Side-chain swaps in a minibinder against an Ltp-like HTH domain protein

The target is a putative host cell surface-exposed lipoprotein Ltp-like HTH region domain-containing protein.

Target sequence: MSTDSNSNSNTNTSNTNTTPSAEQATEVKAEDTSVPKEYKSALNKAASYANTMHMSKRGVYDQLVSDYGEKFSAEAAQYAIDNVKADWNANALAKAKNYQNTMNMSPAAIHDQLTSEYGEKFTQAEADYAIQHLND

Starting binder sequence: MEEPINKLMELEDKNGKKYYVSVDAIKSGDEVRIIRISIYNPSELDEESVKEIAEKAVKRFLEEVKQ

This is the structural model for those sequences.
């Protein structure tokens, strides 16, 4: 008697592409594909902050480690900003356009806001990029 | 589903000095969580002014979102 119901598996959750394969991975260090879960969580949060909120790299890091934010370890936050796929120049430009269009701020004031430690915390190069492209 | 929200505002401290402020938050249903507050002022900020402006920014942001 075999009433084995089909155990329709929970198919693999969200079918991640199987990694590009082990043959390349050996060059990268017989990778332990098992990244600590805290690091993966931090990376996911970093992607959200960077790509949906257009935050700077430093701003994302600070939010990830902050006791008033996500409270990740410094190592997890560093892993996250090192691995997140984000265009930091584009983020600076998006913020700059928002300041210009919403608050009518001058390019010089926007540059200051983009680089300020109490502001957006972009690098000088990122803010320069944003100002150069503000009217594109 | 979580929705990012950004609000820009102009605030004054008790001395009449003006600041541009950006508030980033996430809205999920009826809940709103402020992620960070970015404060611009062309002159040097002091800690007391930053605290005062951040508190005003939180209050105004929450009033605007609840409306």
């Amino acid at each position: 008697m075999s009433t084995d119901s089909n155990s329709n598996s929970n198919t693999n959750t969200s079918n991640t592409n199987t990694t590009p394969s082990a043959e390349q991975a050996t060059e990268v260090k017989a990778e332990d594909t098992s990244v600590p879960k805290e690091y993966k969580s931090a990376l996911n949060k970093a992607a959200s902050y960077a790509n949906t909120m257009h935050m700077s790299k430093r701003g994302v890091y600070d939010q990830l480690v902050s006791d008033y934010g996500e409270k990740f370890s410094a190592e997890a936050a560093q892993y996250a900003i090192d691995n997140v796929k984000a265009d930091w120049n584009a983020n600076a430009l998006a913020k700059a356009k928002n300041y210009q269009n919403t608050m009518n701020m001058s390019p010089a004031a926007i540059h200051d806001q983009l680089t300020s430690e109490y502001g957006e915390k972009f690098t000088q190069a990122e803010a320069d990029y944003a100002i150069q492209h503000l009217n594109d | 589903m979580e929705e990012p929200i950004n609000k820009l505002m102009e605030l004054e401290d008790k001395n009449g000095k003006k600041y541009y402020v950006s508030v980033d938050a996430i809205k999920s249903g009826d809940e709103v969580r402020i992620i960070r507050i970015s404060i611009y002022n062309p002159s040097e900020l002091d800690e007391e002014s930053v605290k005062e402006i951040a508190e005003k920014a939180v209050k105004r942001f929450l009033e605007e979102v609840k409306q």

All structures and binding outcomes here are computed predictions, not measurements.

Trial 1. L8M/I26L changes the binder's first two strands. Leu8 lies against the target's Asn98, Tyr99, Thr102 and Met103, and Ile26 against its Met53. Once both swaps are made, the predicted interaction is strengthened. Met8 and Leu26 keep the same partners, and binder Tyr40 gains a hydrogen bond to target Asp112. The new side chains may fit these largely nonpolar patches better, but their effects cannot be separated. This design becomes the reference, the best so far, on which subsequent swaps are made.

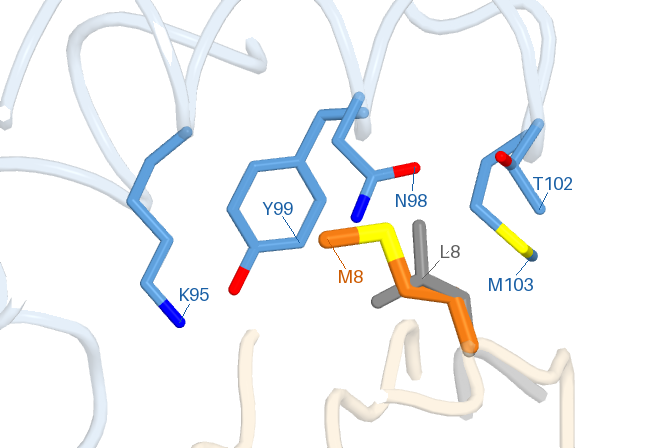
L8M, with the old side chain in gray, the new one in orange, and target Lys95, Asn98, Tyr99, Thr102 and Met103 in blue. Only one of the repeated predictions is pictured each time, with dashes for its possible hydrogen bonds; the text goes by what most predictions agree on, which may be fewer bonds.

Trial 2. I39L alters a third-strand residue whose backbone hydrogen-bonds to that of target Tyr118. Following the swap, the modelled complex is less stable, and Ile39 stays. Leu39 keeps the bond, adds another to the backbone of target Gly119 and packs against Tyr118, so the contacts do not explain the loss. Leucine lacks the β-branching that favors a strand conformation, which may matter here.

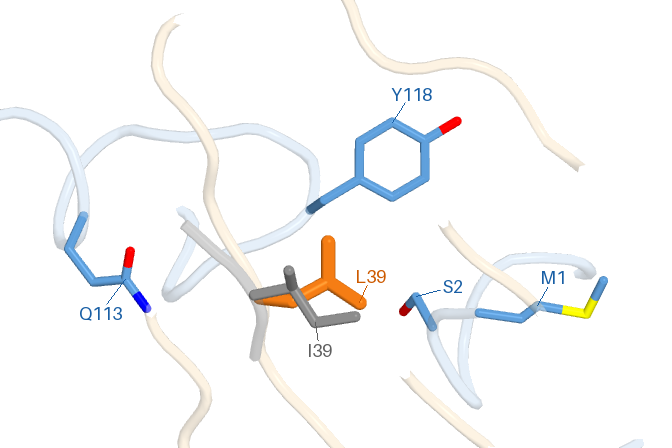
I39L, with target Met1, Ser2, Gln113 and Tyr118.

Trial 3. M8V shortens the side chain that spans target Asn98, Tyr99, Thr102 and Met103. The predicted affinity it confers trails that of the reference. Val8 reaches only Tyr99 and Met103, and is probably too short to cover the patch as leucine and methionine do. Met8 is retained.

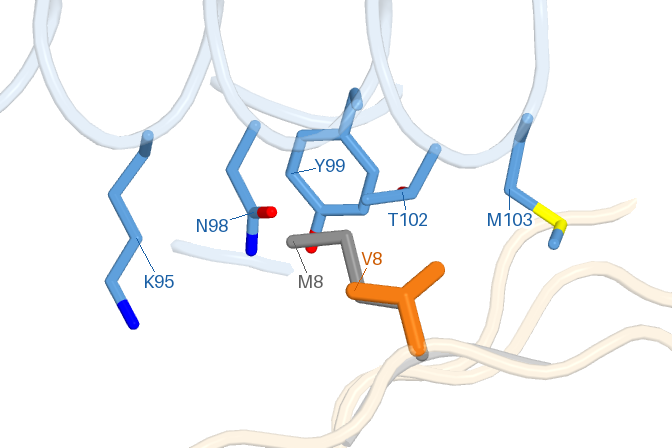
M8V, with target Lys95, Asn98, Tyr99, Thr102 and Met103.

Trial 4. S38A removes a third-strand hydroxyl from a residue that rests on target Gly119 and hydrogen-bonds to its backbone. Once the swap is made, the computed interaction is strengthened. Ala38 loses the bond but still sits against the glycine. Burying a hydroxyl costs it its contact with water, and the bond may not have repaid that cost. The reference now carries Ala38.

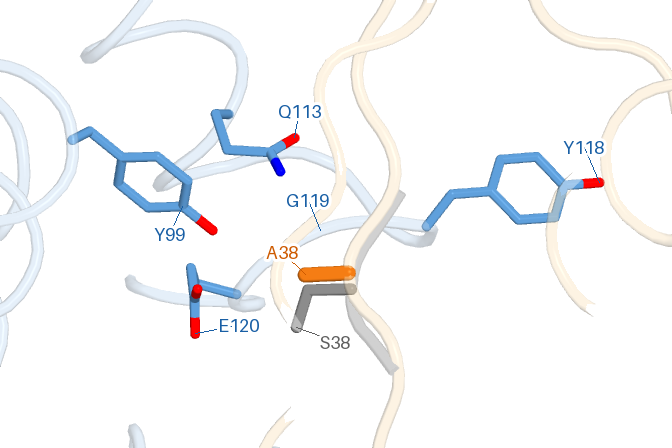
S38A, with target Tyr99, Gln113, Tyr118, Gly119 and Glu120.

Trial 5. P4N/S22H replaces Pro4, which meets target Thr52 from the first strand, and Ser22, which meets target Tyr99 from the second. Following these swaps, the complex is predicted to be far less stable, and neither is kept. The binder cannot be placed reliably, so its new contacts are unknown. Histidine may crowd a space suited to serine, or losing proline may loosen the strand, but the trial isolates neither.

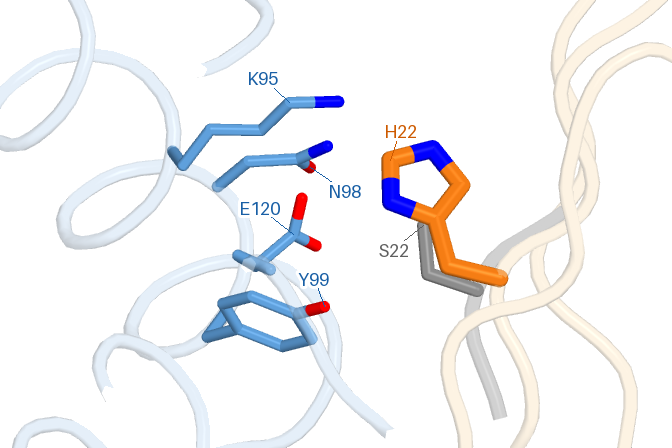
S22H, with target Lys95, Asn98, Tyr99 and Glu120.

Trial 6. Y20G removes the second-strand side chain that covers target Met103 and Met105. The expected affinity falls far below that of the reference, which keeps Tyr20. Binder Gly20 and Tyr40 gain backbone hydrogen bonds to target Gln113, and binder Asp24 is no longer near the like charge of target Glu120. These changes apparently cannot offset the lost hydrophobic packing on both methionines.

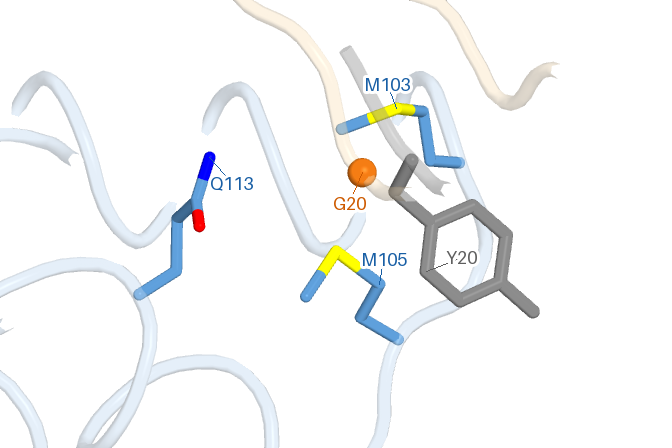
Y20G, with target Met103, Met105 and Gln113.

Trial 7. P4G replaces the proline that lies against target Thr52. Once it is made, the predicted interaction is undermined. Gly4 loses that contact and only grazes target Met53. The proline ring probably supplies both a little packing and backbone rigidity, and it remains in the reference.

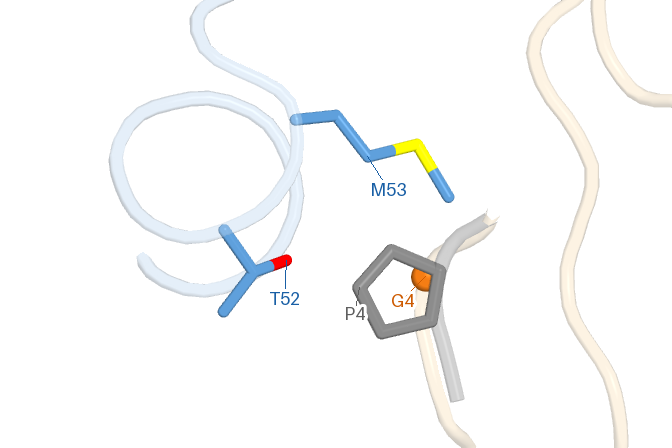
P4G, with target Thr52 and Met53.

Trial 8. I39V trims the residue whose backbone pairs with target Tyr118. Following the swap, the modelled complex is about equally stable. Val39 preserves the backbone hydrogen bond. Given the result with leucine, β-branching seems to matter more here than length. The reference keeps Ile39.

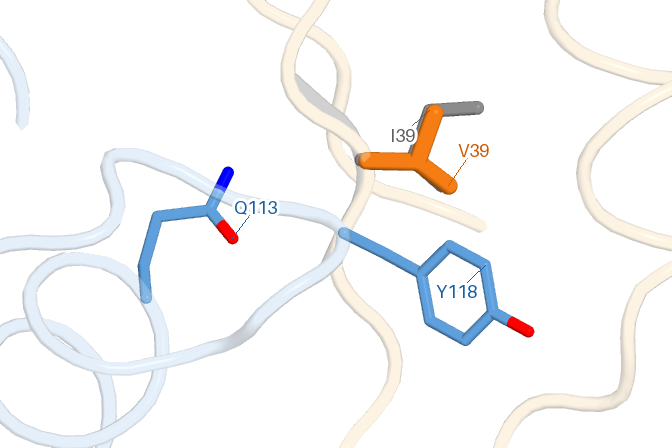
I39V, with target Gln113 and Tyr118.

Trial 9. E2D shortens an acidic residue near the binder's N-terminus that brushes target Lys45. The computed affinity roughly equals that of the reference, and the swap is not adopted. Asp2 has no lasting contact with the target, suggesting that the glutamate's marginal one contributes little.

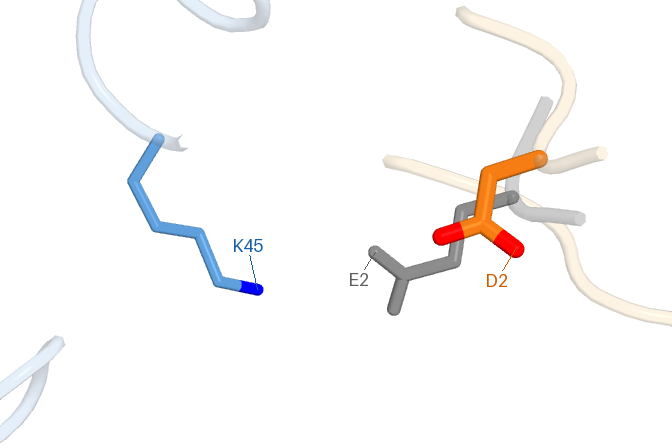
E2D, with target Lys45.

Trial 10. S22D puts a negative charge on the small residue beside target Tyr99. Once it is made, the predicted interaction is severely undermined. Asp22 still touches Tyr99 and forms a salt bridge with target Lys95, but it also lies near target Glu120. Elsewhere, binder Met8 loses target Thr102, Pro4 gains target Met53, and Asp24 is no longer close to Glu120. Repulsion and the cost of burying a carboxylate probably outweigh the salt bridge. Ser22 stays.

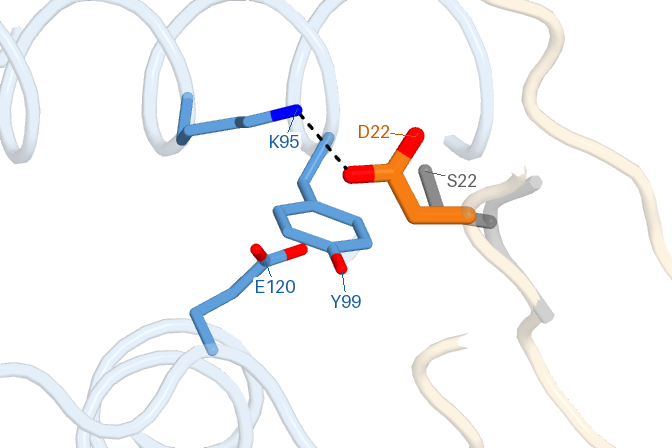
S22D, with target Lys95, Tyr99 and Glu120.

Trial 11. R36Q neutralizes a third-strand arginine. Arg36 packs against target Met55 and Glu120, forms a salt bridge with the latter and hydrogen-bonds to the backbone of target Gly119, while sitting near the like charge of target Lys95. Following the swap, the complex is predicted to be more stable. Gln36 keeps the Met55 contact and hydrogen-bonds to Glu120. A neutral amide plausibly satisfies the glutamate without repelling the lysine. Gln36 joins the reference.

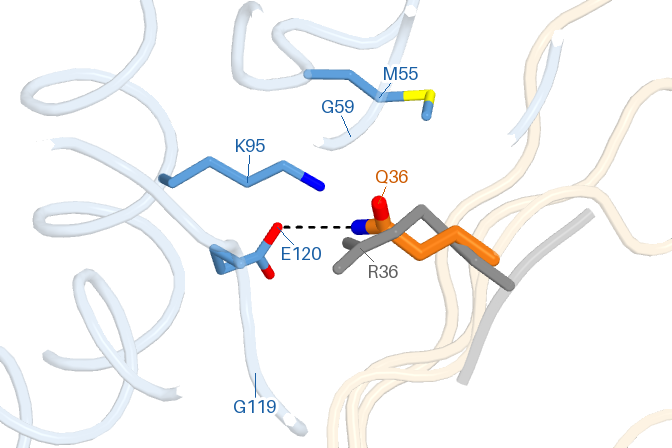
R36Q, with target Met55, Gly59, Lys95, Gly119 and Glu120.

Trial 12. Q36F exchanges that amide, which contacts target Met55 and Glu120, for an aromatic ring. The predicted affinity trails that of the reference. Phe36 touches target Met55, Gly119, Glu120 and Lys121, but its side chain cannot make the hydrogen bond. Broader contact seems a poor trade for covering charged groups with a nonpolar ring. Gln36 is retained.

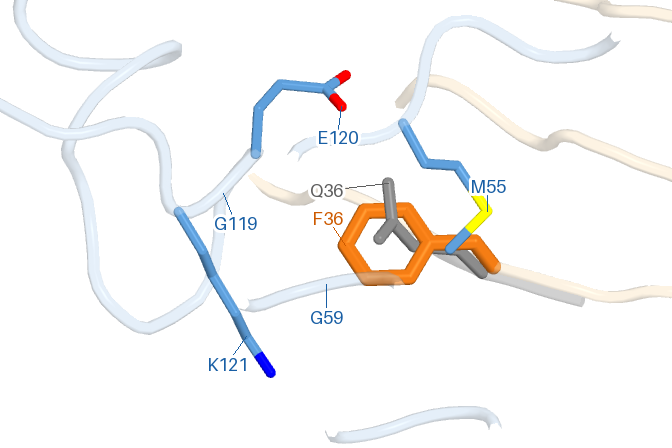
Q36F, with target Met55, Gly59, Gly119, Glu120 and Lys121.

Trial 13. D46T changes a binder loop residue that only skims target Tyr118. Once it is made, the computed interaction remains about as strong as in the reference. Thr46 makes no consistent target contact, so the position is probably too peripheral to matter much. Asp46 stays.

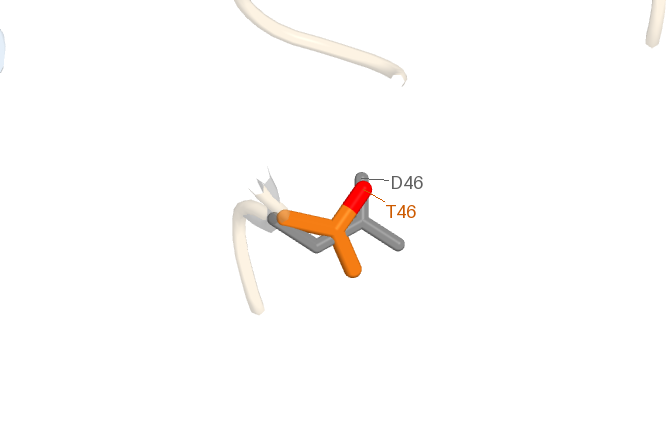
D46T, with no target residue near enough to be drawn.

Trial 14. Y20I replaces the aromatic residue over target Met103 and Met105 with an aliphatic one. Following the swap, the modelled complex is more stable, and Ile20 enters the reference. It packs against both methionines, so a change of partners does not account for the gain. Together with the glycine result, this suggests a need for hydrophobic bulk, which isoleucine may supply in a form better suited to a strand.

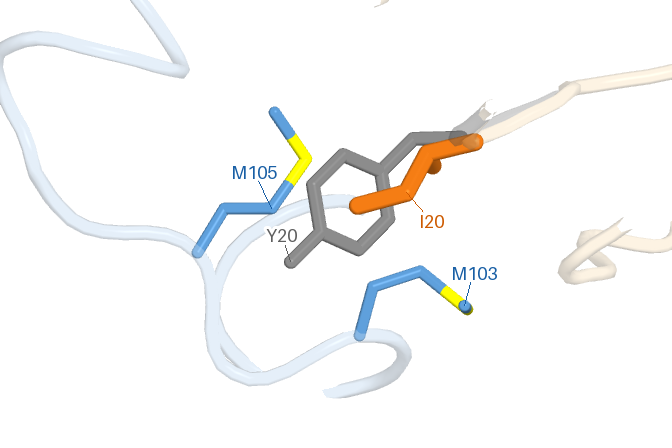
Y20I, with target Met103 and Met105.

Trial 15. S49V/V50A alters the binder's helix, where Ser49 has no persistent target contact and Val50 leans on target Tyr118. The expected affinity trails that of the reference, and both swaps are dropped. Val49 stays clear of the target, Ala50 still touches Tyr118, and binder Tyr40 gains a backbone hydrogen bond to target Gln113. Thinner packing at position 50 or valine's weak helix preference at 49 could be responsible.

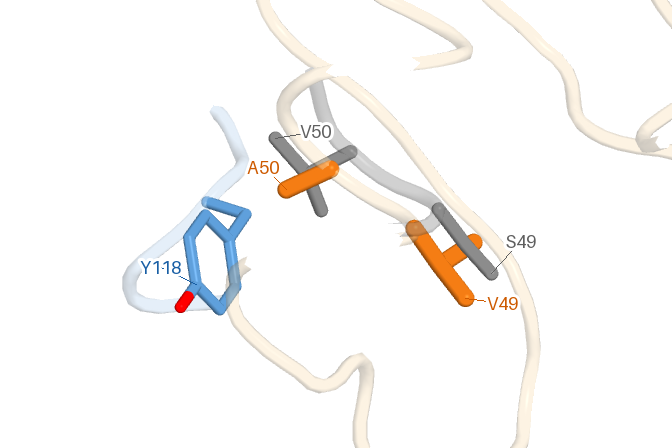
S49V/V50A, with target Tyr118.

Trial 16. M9F enlarges a first-strand residue in glancing contact with target Met103. Once it is made, the predicted interaction is essentially preserved. Phe9 makes equally slight contact, so the ring apparently finds no further surface to cover. The reference keeps Met9.

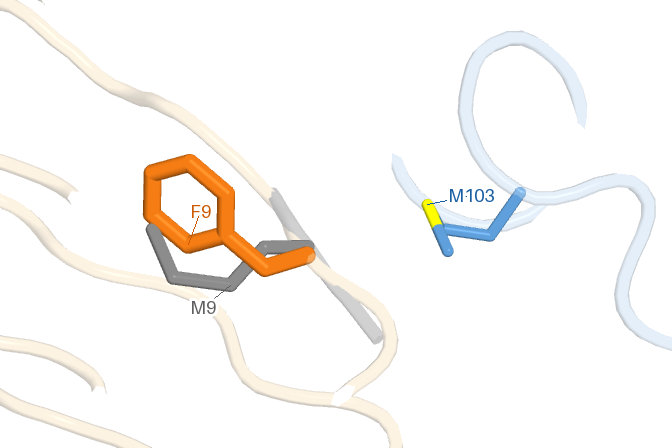
M9F, with target Met103.

Trial 17. D46T/E47D changes the binder's loop and adjoining helix, where both original residues graze target Tyr118. Following these swaps, the modelled complex is about equally stable. Thr46 remains in marginal contact, while Asp47 hydrogen-bonds to the tyrosine. A bond at the interface edge probably competes with water and adds little. Neither swap is carried forward.

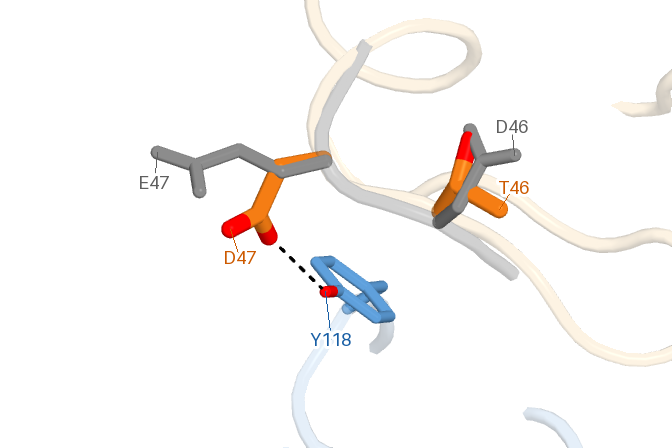
D46T/E47D, with target Tyr118.

Trial 18. E47D alone shortens the helix glutamate that brushes target Tyr118. The computed affinity roughly matches that of the reference. Asp47 again hydrogen-bonds to the tyrosine, supporting the view that this bond brings little net benefit. Glu47 stays.

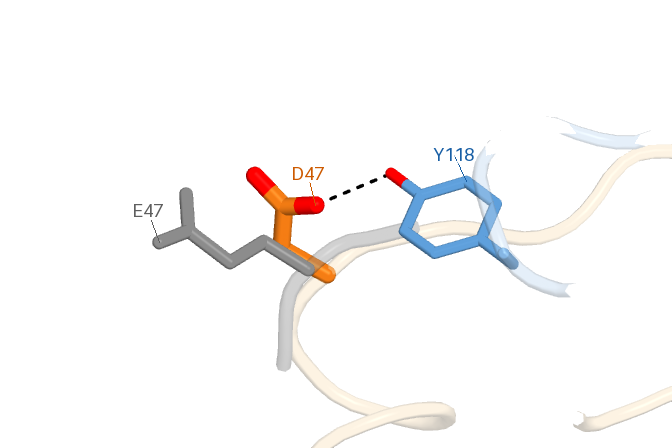
E47D, with target Tyr118.

Trial 19. I35V trims a third-strand residue nestled among target Tyr49, Met53, Met55 and Gln63. Once it is made, the predicted interaction is about the same as in the reference. Val35 keeps all these partners, so either β-branched side chain appears adequate. Ile35 is retained.

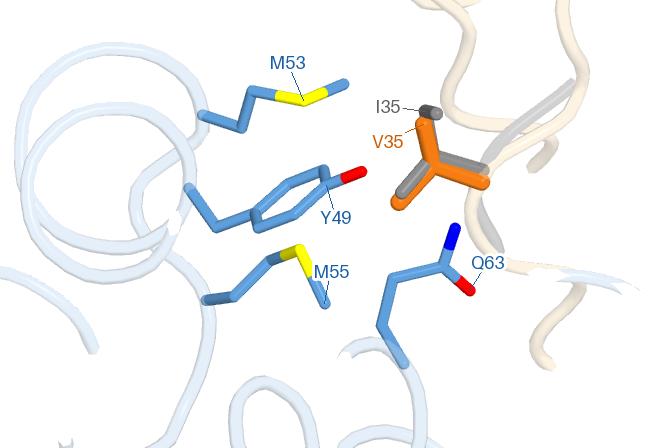
I35V, with target Tyr49, Met53, Met55 and Gln63.

The best design overall is the reference established in trial 14, carrying L8M/Y20I/I26L/R36Q/S38A. It is predicted to bind far better than the starting design, and its interface is modelled with confidence.

Final binder sequence: MEEPINKMMELEDKNGKKYIVSVDALKSGDEVRIIQIAIYNPSELDEESVKEIAEKAVKRFLEEVKQ

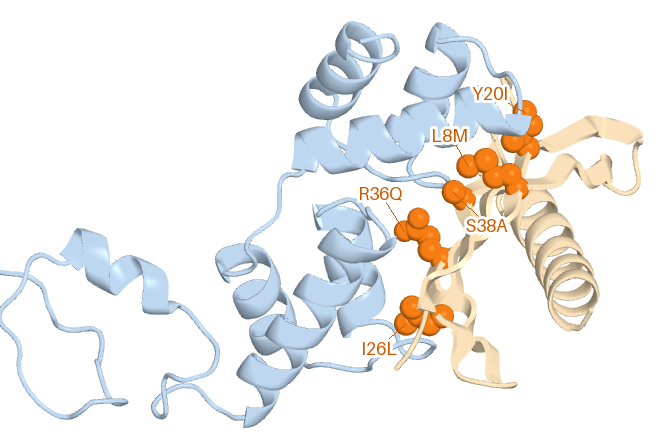
The final complex, with the target in pale blue, the binder in pale orange and side chains that differ from the start as orange spheres.

Against this target, the predictions favor a sheet that presents hydrophobic side chains to methionine-rich patches. Binder position 8 suits a long nonpolar residue across target Asn98, Tyr99, Thr102 and Met103, and position 20 suits isoleucine over target Met103 and Met105. Leucine at 26 and isoleucine or valine at 35 cover the area around target Met53. Along the target's Tyr118–Glu120 loop, the predictions favor a neutral hydrogen-bonding residue at 36, alanine at 38 and a β-branched residue at 39, whose backbone pairs with Tyr118. Proline at 4 and a small, uncharged serine at 22 are best kept.

The final model also packs binder Leu45 and Val50 against target Tyr118, and binder Tyr40 against target Met105, Ala109, Asp112 and Gln113. Binder Asn6 hydrogen-bonds to target Asn98, while Asp24 and Arg33 form salt bridges with target Lys95 and Glu70, respectively. None of these binder residues is tested alone.

The predictions disfavor valine at 8, glycine at 4 or 20, phenylalanine at 36 and leucine at 39. They also disfavor a charge of either sign at the positions tested near target Lys95 and Glu120, namely aspartate at 22 and arginine at 36, even though each forms a salt bridge. The swaps tried at peripheral positions 2, 9, 46 and 47 make little predicted difference.